Target, a bacterial arsenate reductase: MSIIIYHNPKCSKSRTTLAILEQKNVDFEIIKYLENPPTINELKQLLIDLKLEARLLIRKGELEYKEKGLDDKHLTEDQLISAMVKTPKLIERPIVRTSKGVVIGRPPENIFSIL

Starting nanobody (VHH): QVQLQESGGGLVQAGGSLRLSCAASGYTLSRYLEGWYRQAPGKEREFVAAINIDGDTFYADSVKGRFTISRDNAKNTVYLQMNSLKPEDTAVYYCAALDVYGSRGKRYWGQGTQVTVSS

Here is the predicted structure of the unmutated complex.
Amino acid sequence: MSIIIYHNPKCSKSRTTLAILEQKNVDFEIIKYLENPPTINELKQLLIDLKLEARLLIRKGELEYKEKGLDDKHLTEDQLISAMVKTPKLIERPIVRTSKGVVIGRPPENIFSIL
Amino acid sequence: QVQLQESGGGLVQAGGSLRLSCAASGYTLSRYLEGWYRQAPGKEREFVAAINIDGDTFYADSVKGRFTISRDNAKNTVYLQMNSLKPEDTAVYYCAALDVYGSRGKRYWGQGTQVTVSS
Repeated sequence: MSIIIYHNPKCSKSRTTLAILEQKNVDFEIIKYLENPPTINELKQLLIDLKLEARLLIRKGELEYKEKGLDDKHLTEDQLISAMVKTPKLIERPIVRTSKGVVIGRPPENIFSIL
Repeated sequence: QVQLQESGGGLVQAGGSLRLSCAASGYTLSRYLEGWYRQAPGKEREFVAAINIDGDTFYADSVKGRFTISRDNAKNTVYLQMNSLKPEDTAVYYCAALDVYGSRGKRYWGQGTQVTVSS
């Protein structure tokens, strides 16, 4: 199974995580999720494997978080997932998937647990 | 089109030093994770060192402390300073660039330069 990094090249932690993958000499695929966002089902599976609720994956510092009213605690898990798919900059990054699991590369060294 | 040309390989005695250069062309901006790999006869190509756009460096455990990667953006050239060379460092050394801004992460390879370390 290929290793996948959901990558934002403008994010330093995403760049460092990618360099660690190269350092480990593993085959991996880069998905620029801002241009090719995950599907709703893909993001649901990532959250299950991350063991995170959707609200903990959302970048709360983005202007769109407040503009879209995502701090409303009545929003359902599905509504938050849909919001992230429609506005991918809201998704925390980088996300790395291997055959051993899924982590967020913050810090980038988290990926060692799934290599 | 990205092209990579290695130079600086050769024969050296154990304990000696060499400096490899990788001249890149076809770049308009420094957007690559640039690095060095090596391949000894009968072995798979292995990672040696990399430098990212931020200037952070990454090394294989086998070369850490002995090898230093650097970049001169004005010359569009990446260097590998290899000190305290061992016979186990004997290999063809390849320069590589990974396009981290492309949607598919394309890699470009040089032709390789031979490094031979005699005891």

The site centres on a target helix carrying R15, T16, L18, A19, E22 and Q23, together with P9, F28 and K32 in nearby loops. The nanobody lays L33, Y37, F47 and F58 against the helix, pairs D54 with target R15 and R107 with target E22, and reaches the loops with CDR3. Residues are numbered sequentially along each chain, without an antibody scheme.

All structures and binding effects here are computed rather than measured, and may be mistaken. Each mutant is built on and compared with the best design so far, called the parent.

## Mutant 1: Y59S

Y59S, in CDR2, is predicted to be strongly deleterious. In the parent, Y59 hydrogen-bonds to target Q23 through its backbone, while the mutant cannot be placed reliably on the target. Serine could make the same bond, so that contact does not explain the loss. The ring may instead support the local fold.

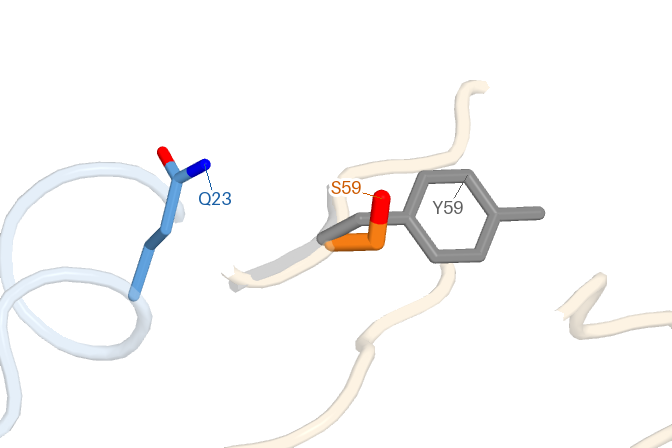
Y59S beside target Q23, overlaid on the parent's pose, with the old side chain gray, the new one orange and target residues blue. Here and below, any dashes link polar atoms that lie close in one sampled model; only those that persist from model to model count as bonds in the text.

## Mutant 2: D54G

With D54G, the nanobody is much less likely to bind, by the model. This CDR2 aspartate forms a salt bridge with target R15, and without it no convincing complex emerges. Glycine removes the negative charge and makes the loop more flexible, and either could contribute.

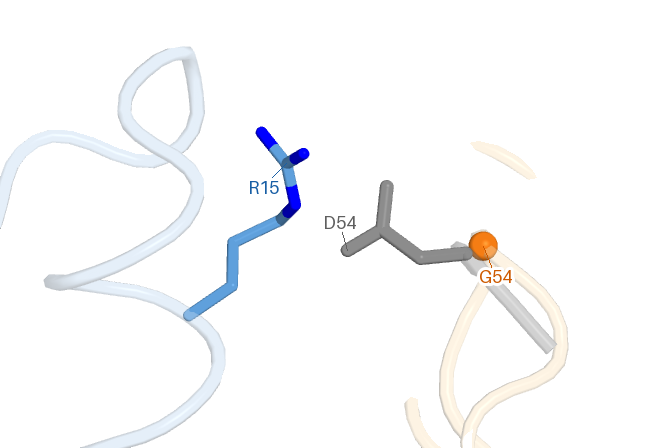
D54G and target R15, with the mutant superimposed on the parent's pose.

## Mutant 3: Y101F

The CDR3 replacement Y101F is predicted to be neutral, and the parent keeps its tyrosine. Phenylalanine still rests against target P9 and keeps the main-chain hydrogen bond to target K32. It gives up the bond from the hydroxyl to the P9 backbone, which therefore seems to add little.

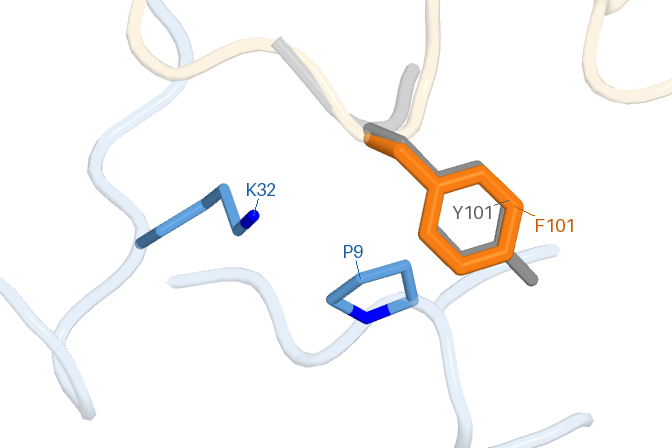
Y101F with target P9 and K32.

## Mutant 4: Y59F+Y101G+R104N

Y59F+Y101G+R104N is predicted to diminish binding sharply. Glycine removes the ring that covers target P9, asparagine replaces a CDR3 arginine that only grazes target I30, and binder position 59 loses its hydroxyl. The model finds no dependable binding mode. The missing ring is a plausible cause, but the replacements are not separated here.

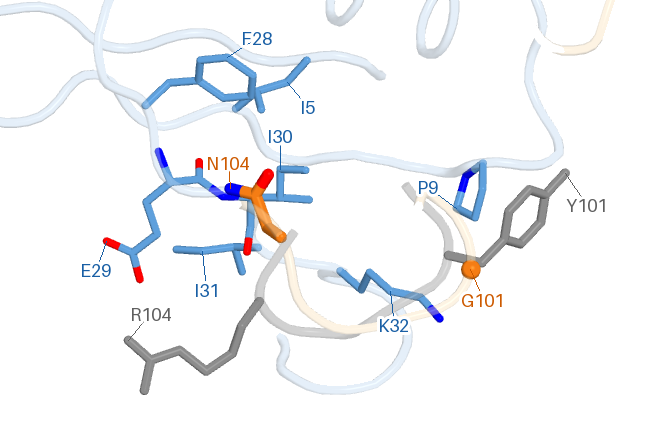
R104N and Y101G laid onto the parent's pose, near target I5, P9 and F28 through K32.

## Mutant 5: V100I+S103E+R104G

By the model, V100I+S103E+R104G is also far less likely to bind. In the parent's CDR3, V100 sits against target L18, S103 skims target I30 and K32, and R104 skims I30. The mutant's placement is too uncertain to show new contacts. Adding an acid and removing an arginine makes the loop more negative and might change its shape, though no single replacement can be blamed.

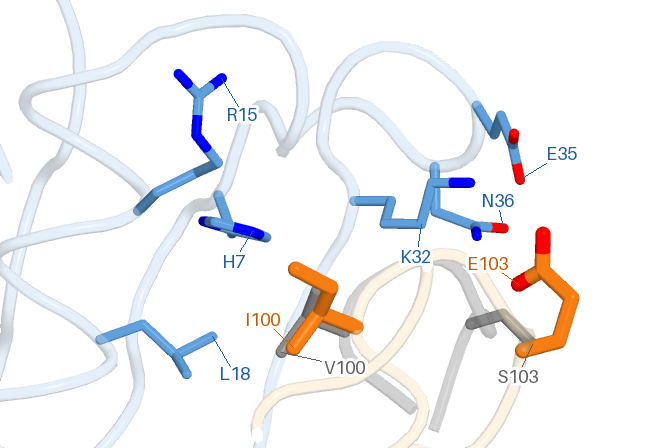
V100I and S103E laid onto the parent's pose, with target H7, R15, L18, K32, E35 and N36.

## Mutant 6: V100I

V100I alone is predicted to be beneficial, and this mutant becomes the parent. Isoleucine keeps valine's contact with target L18, extends to target P9 and R15, and gains a hydrogen bond from its backbone to target H7. In this version of the loop, the extra carbon probably fills the space between those residues better. The result also points to S103E, R104G or the combination as the trouble in mutant 5.

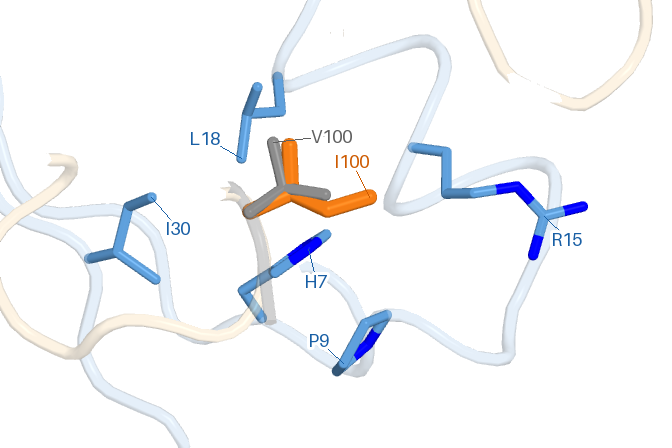
V100I among target H7, P9, R15, L18 and I30.

## Mutant 7: F58N

F58N is predicted to diminish binding greatly. The CDR2 phenylalanine lies across target T16, A19 and Q23, on successive turns of the helix, and the mutant has no well-defined position. The small side chain of A19 leaves room for a broad hydrophobic ring, and a short, polar asparagine is probably unable to cover that surface.

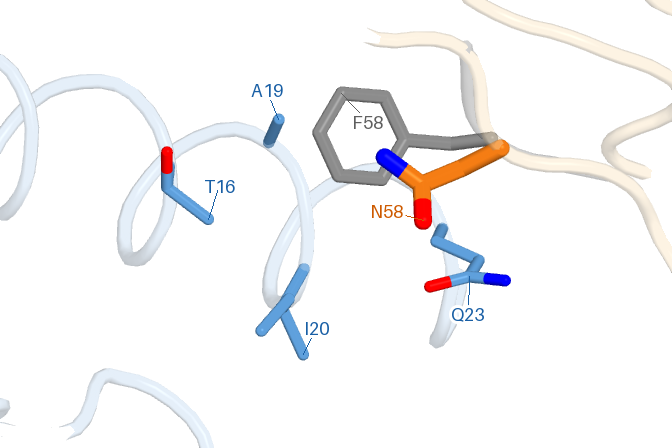
F58N superimposed on the parent's pose, facing target T16, A19, I20 and Q23.

## Mutant 8: G105F

The model makes the G105F mutant much less likely to bind. G105, in CDR3, has only a glancing contact with target I30, and with phenylalanine there the complex is no longer predicted with confidence. A large ring may crowd the target strand or force the loop out of shape.

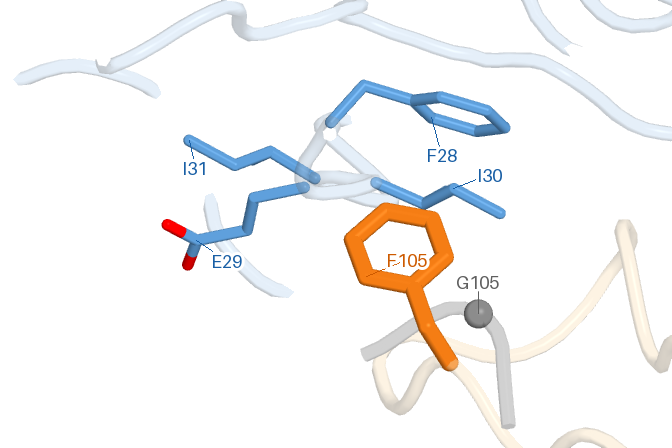
G105F laid onto the parent's pose, alongside target F28, E29, I30 and I31.

## Mutant 9: I53E+I100E+S103K

I53E+I100E+S103K is predicted to be deleterious. In CDR2, E53 still leans on target R15. Binder E100 hydrogen-bonds to target H7 and stays against L18, but loses the isoleucine's packing with P9 and R15. Binder K103 merely brushes target I30, K32 and N36. Placing a charge in the largely nonpolar space around position 100 may be the cost, though it is not tested alone.

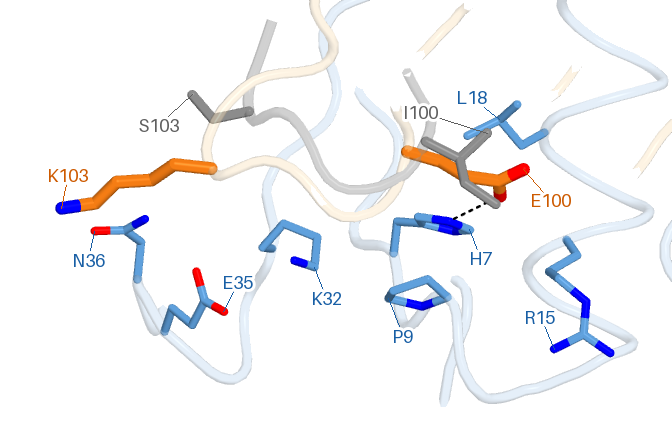
I100E and S103K with target H7, P9, R15, L18, K32, E35 and N36.

## Mutant 10: D54R+D56S+Y101F

For D54R+D56S+Y101F, the predicted effect is strongly deleterious. D54R sets a positive charge opposite target R15, its former salt-bridge partner, while D56S alters a CDR2 residue at the edge of target T16. No trustworthy pose results. Y101F is predicted to be neutral in the starting design, so suspicion falls on CDR2, and charge repulsion would be consistent with mutant 2.

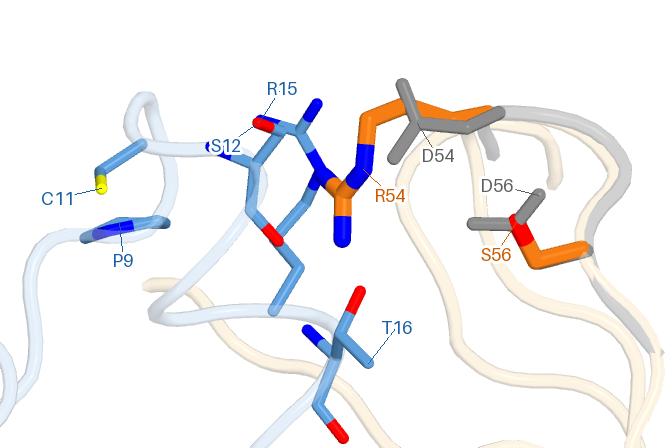
D54R and D56S overlaid on the parent's pose, with target P9, C11, S12, R15 and T16.

## Mutant 11: Y101T+G102Y+R107T

Y101T+G102Y+R107T, all in CDR3, is predicted to diminish binding severely. The nanobody shifts to another pose, where T101 lightly touches target L50 and L52, Y102 grazes L52, and T107 has no lasting partner. The ring on target P9 and the salt bridge to target E22 disappear together, as bulk replaces a glycine near target I30 and K32. Any of these could displace the binder.

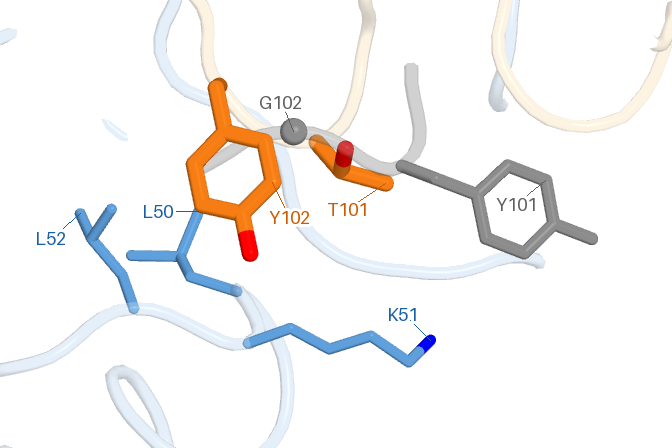
Y101T and G102Y near target L50, K51 and L52, with the parent laid onto the mutant's pose.

## Mutant 12: F58H+L98V+G102Y

F58H+L98V+G102Y is far less likely to bind, according to the model. Again the pose changes. Binder position 58 leaves target T16, A19 and Q23 for K24, F112 and L115. In CDR3, position 98 trades its packing against target L18 for a faint contact with N110, and Y102 engages nothing consistently. The histidine's new hydrogen bonds apparently do not make up for leaving the original site.

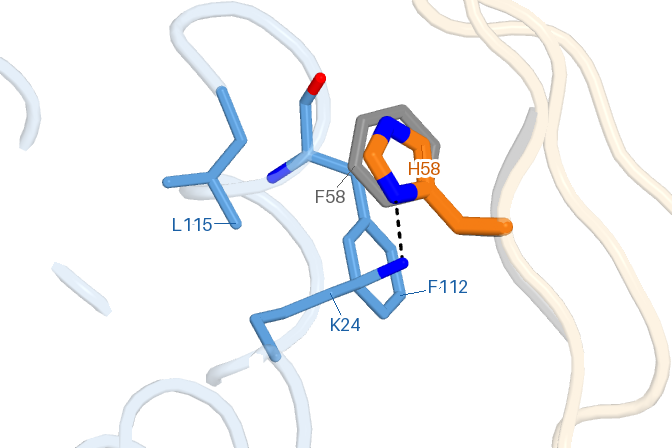
F58H near target K24, F112 and L115, with the parent laid onto the mutant's pose.

## Mutant 13: G105S

G105S is predicted to boost binding, so the parent now carries V100I+G105S. Serine touches target I30 as lightly as glycine does, and the contacts change elsewhere. Y32 in CDR1 now hydrogen-bonds to target H7 and packs against H7 and P9. Meanwhile binder F58 lets go of target Q23, and I100 loses its bond to target H7 and its packing with R15. Serine may restrict the loop's motion without the crowding expected of phenylalanine.

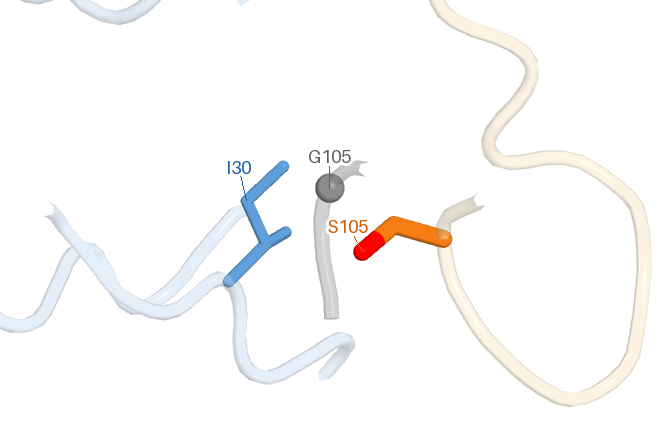
G105S next to target I30.

## Mutant 14: D56L

The prediction for D56L is strongly deleterious. Either side chain only skims target T16, so the local contact offers no explanation. Binder Y32 loses its hold on target H7 and P9, while F58 regains target Q23, and L98 and I100 settle against target L18. An exposed position in CDR2 may simply suit aspartate better than a hydrophobic residue.

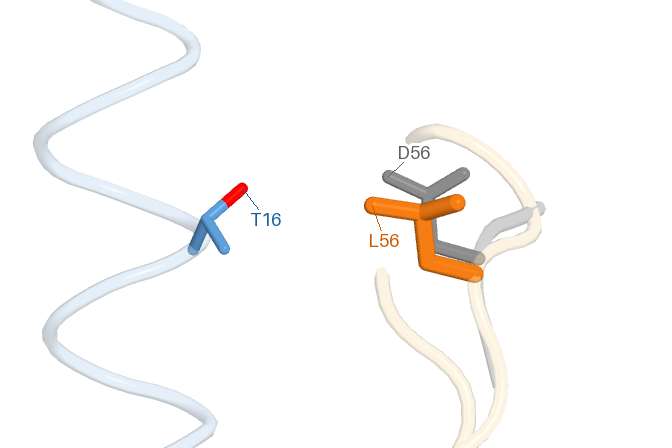
D56L next to target T16.

## Mutant 15: E34M

E34M leaves the nanobody less likely to bind, by the model. Neither residue at this CDR1 position has a persistent contact with the target, so the effect is presumably indirect. Binder Y32 again comes away from target H7 and P9. In exchange, L98 meets target F28, I100 meets target L18, and the Y101 backbone bonds to target K32.

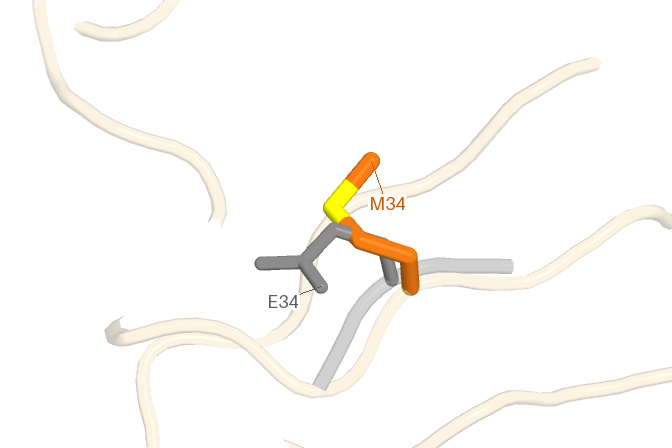
E34M, with no target residue near enough to be drawn.

## Mutant 16: R104S

R104S is predicted to diminish binding by a wide margin. In this parent the CDR3 arginine has no stable target partner, and serine only just reaches target K32. Binder F58, I100 and S105 gain packing with target Q23, R15 and I30 respectively, while Y32 loses target H7 and P9. These shifts suggest a rearranged loop but do not explain the size of the drop.

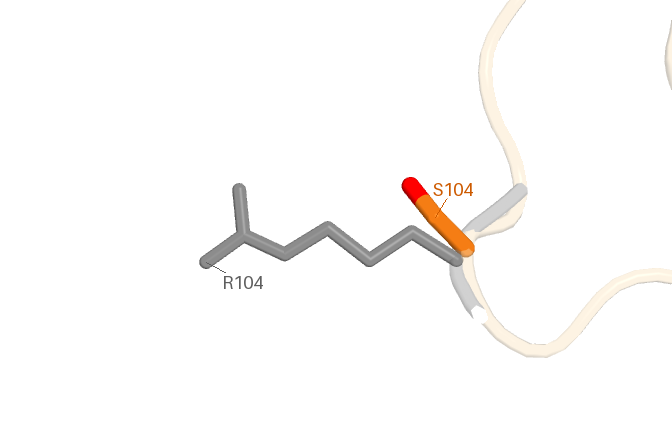
R104S, with no target residue within drawing distance.

## Mutant 17: L33Q+I53Q+R107L

L33Q+I53Q+R107L is predicted to be highly deleterious. Each replaced residue grips the target helix in the parent: L33 in CDR1 covers A19 and E22, I53 lies along R15, and R107 pairs with E22. The mutant makes the hydrophobic side chains polar and removes the positive charge, and the model cannot dock it reliably. The share of each replacement is unknown.

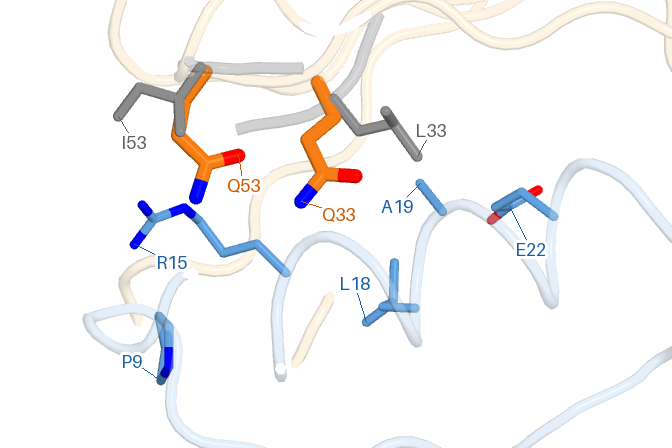
L33Q and I53Q superimposed on the parent's pose, with target P9, R15, L18, A19 and E22.

## Mutant 18: L98D+I100L+Y101L

With L98D+I100L+Y101L, binding is much less likely in the model. In the parent, L98 sits loosely near target L18, E22 and I30. Both I100 and Y101 press on target P9, and the I100 backbone bonds to target K32. The mutant's position is unresolved. Aspartate would bring a negative charge near E22 and its nonpolar neighbours, and the leucines may fit P9 poorly, but these effects cannot be told apart.

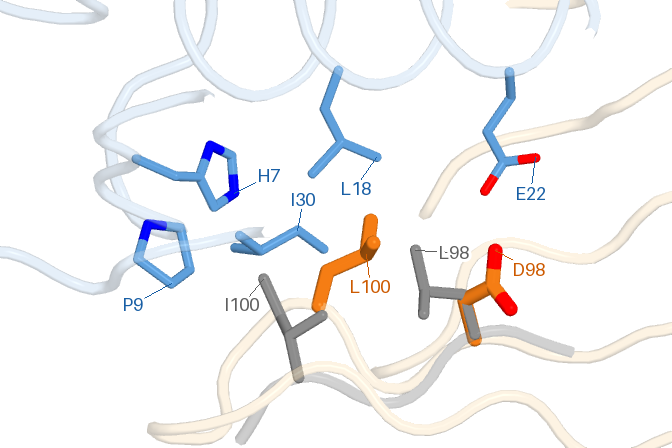
I100L and L98D laid onto the parent's pose, with target H7, P9, L18, E22 and I30.

## Mutant 19: E34M+I100V+R104S

E34M+I100V+R104S is predicted to be beneficial, and all three replacements are kept. V100 exchanges the isoleucine's contacts with target P9 and K32 for a backbone hydrogen bond to H7 and packing against R15. Binder M34 has no steady partner, and S104 grazes target I30. Elsewhere F58 gains target Q23, L98 gains target L18, and the Y101 backbone bonds to target K32.

Binder Y32 loses target H7 and P9 here too, so that loss alone cannot account for mutants 14 to 16. Singly, E34M and R104S are each predicted to be deleterious in this same parent, and I100V undoes an earlier gain. The replacements therefore seem to depend on one another, perhaps through the shape of CDR3.

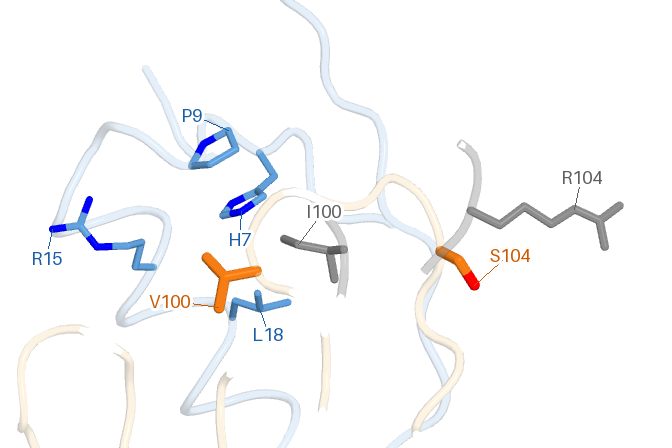
I100V and R104S with target H7, P9, R15 and L18, the parent laid onto the mutant's pose.

## The best design and what the target wants

Mutant 19 is the best of the series and, by the model, far more likely to bind than the starting nanobody. It differs from the start by E34M+R104S+G105S, with valine back at position 100.

Final sequence: QVQLQESGGGLVQAGGSLRLSCAASGYTLSRYLMGWYRQAPGKEREFVAAINIDGDTFYADSVKGRFTISRDNAKNTVYLQMNSLKPEDTAVYYCAALDVYGSSSKRYWGQGTQVTVSS

Its interface is predicted with confidence. Binder S105 now hydrogen-bonds to the backbone of target F28 and packs against F28 and I30.

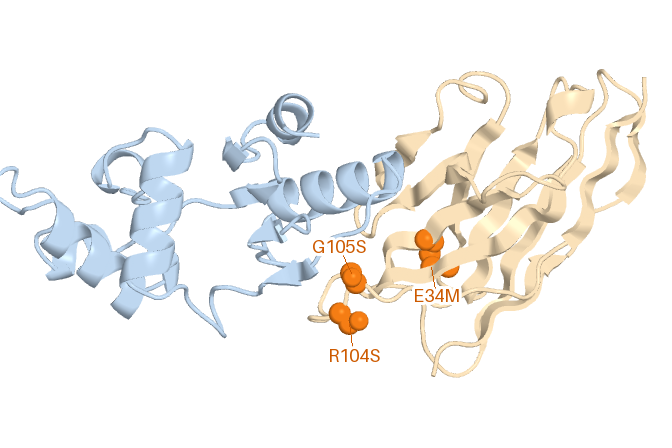
The whole final complex, with the target pale blue, the binder pale orange and the side chains that differ from the start as orange spheres.

The predictions favor a binder that covers the target helix with hydrophobic side chains and meets its charges with opposite ones. That means an aromatic F58 over target T16, A19 and Q23, with L33 and F47 alongside, I53 against target R15 and L98 against target L18. Target R15 is best met by an acid at binder position 54, and target E22 by R107 and a hydrogen bond from Y37. Single replacements support D54, F58 and the adjacent Y59, while the others rest on modelled contacts or combined mutants.

In CDR3, the predictions favor valine or isoleucine at 100, depending on the surrounding sequence, an aromatic ring at 101 over target P9, with or without a hydroxyl, and a small serine at 105. They disfavor removing or reversing the charge at 54, polar residues in the hydrophobic contacts, leucine at 56 and a bulky ring at 105. M34 and S104 are favored only in combination with each other and V100, so even positions with little target contact need to be judged together.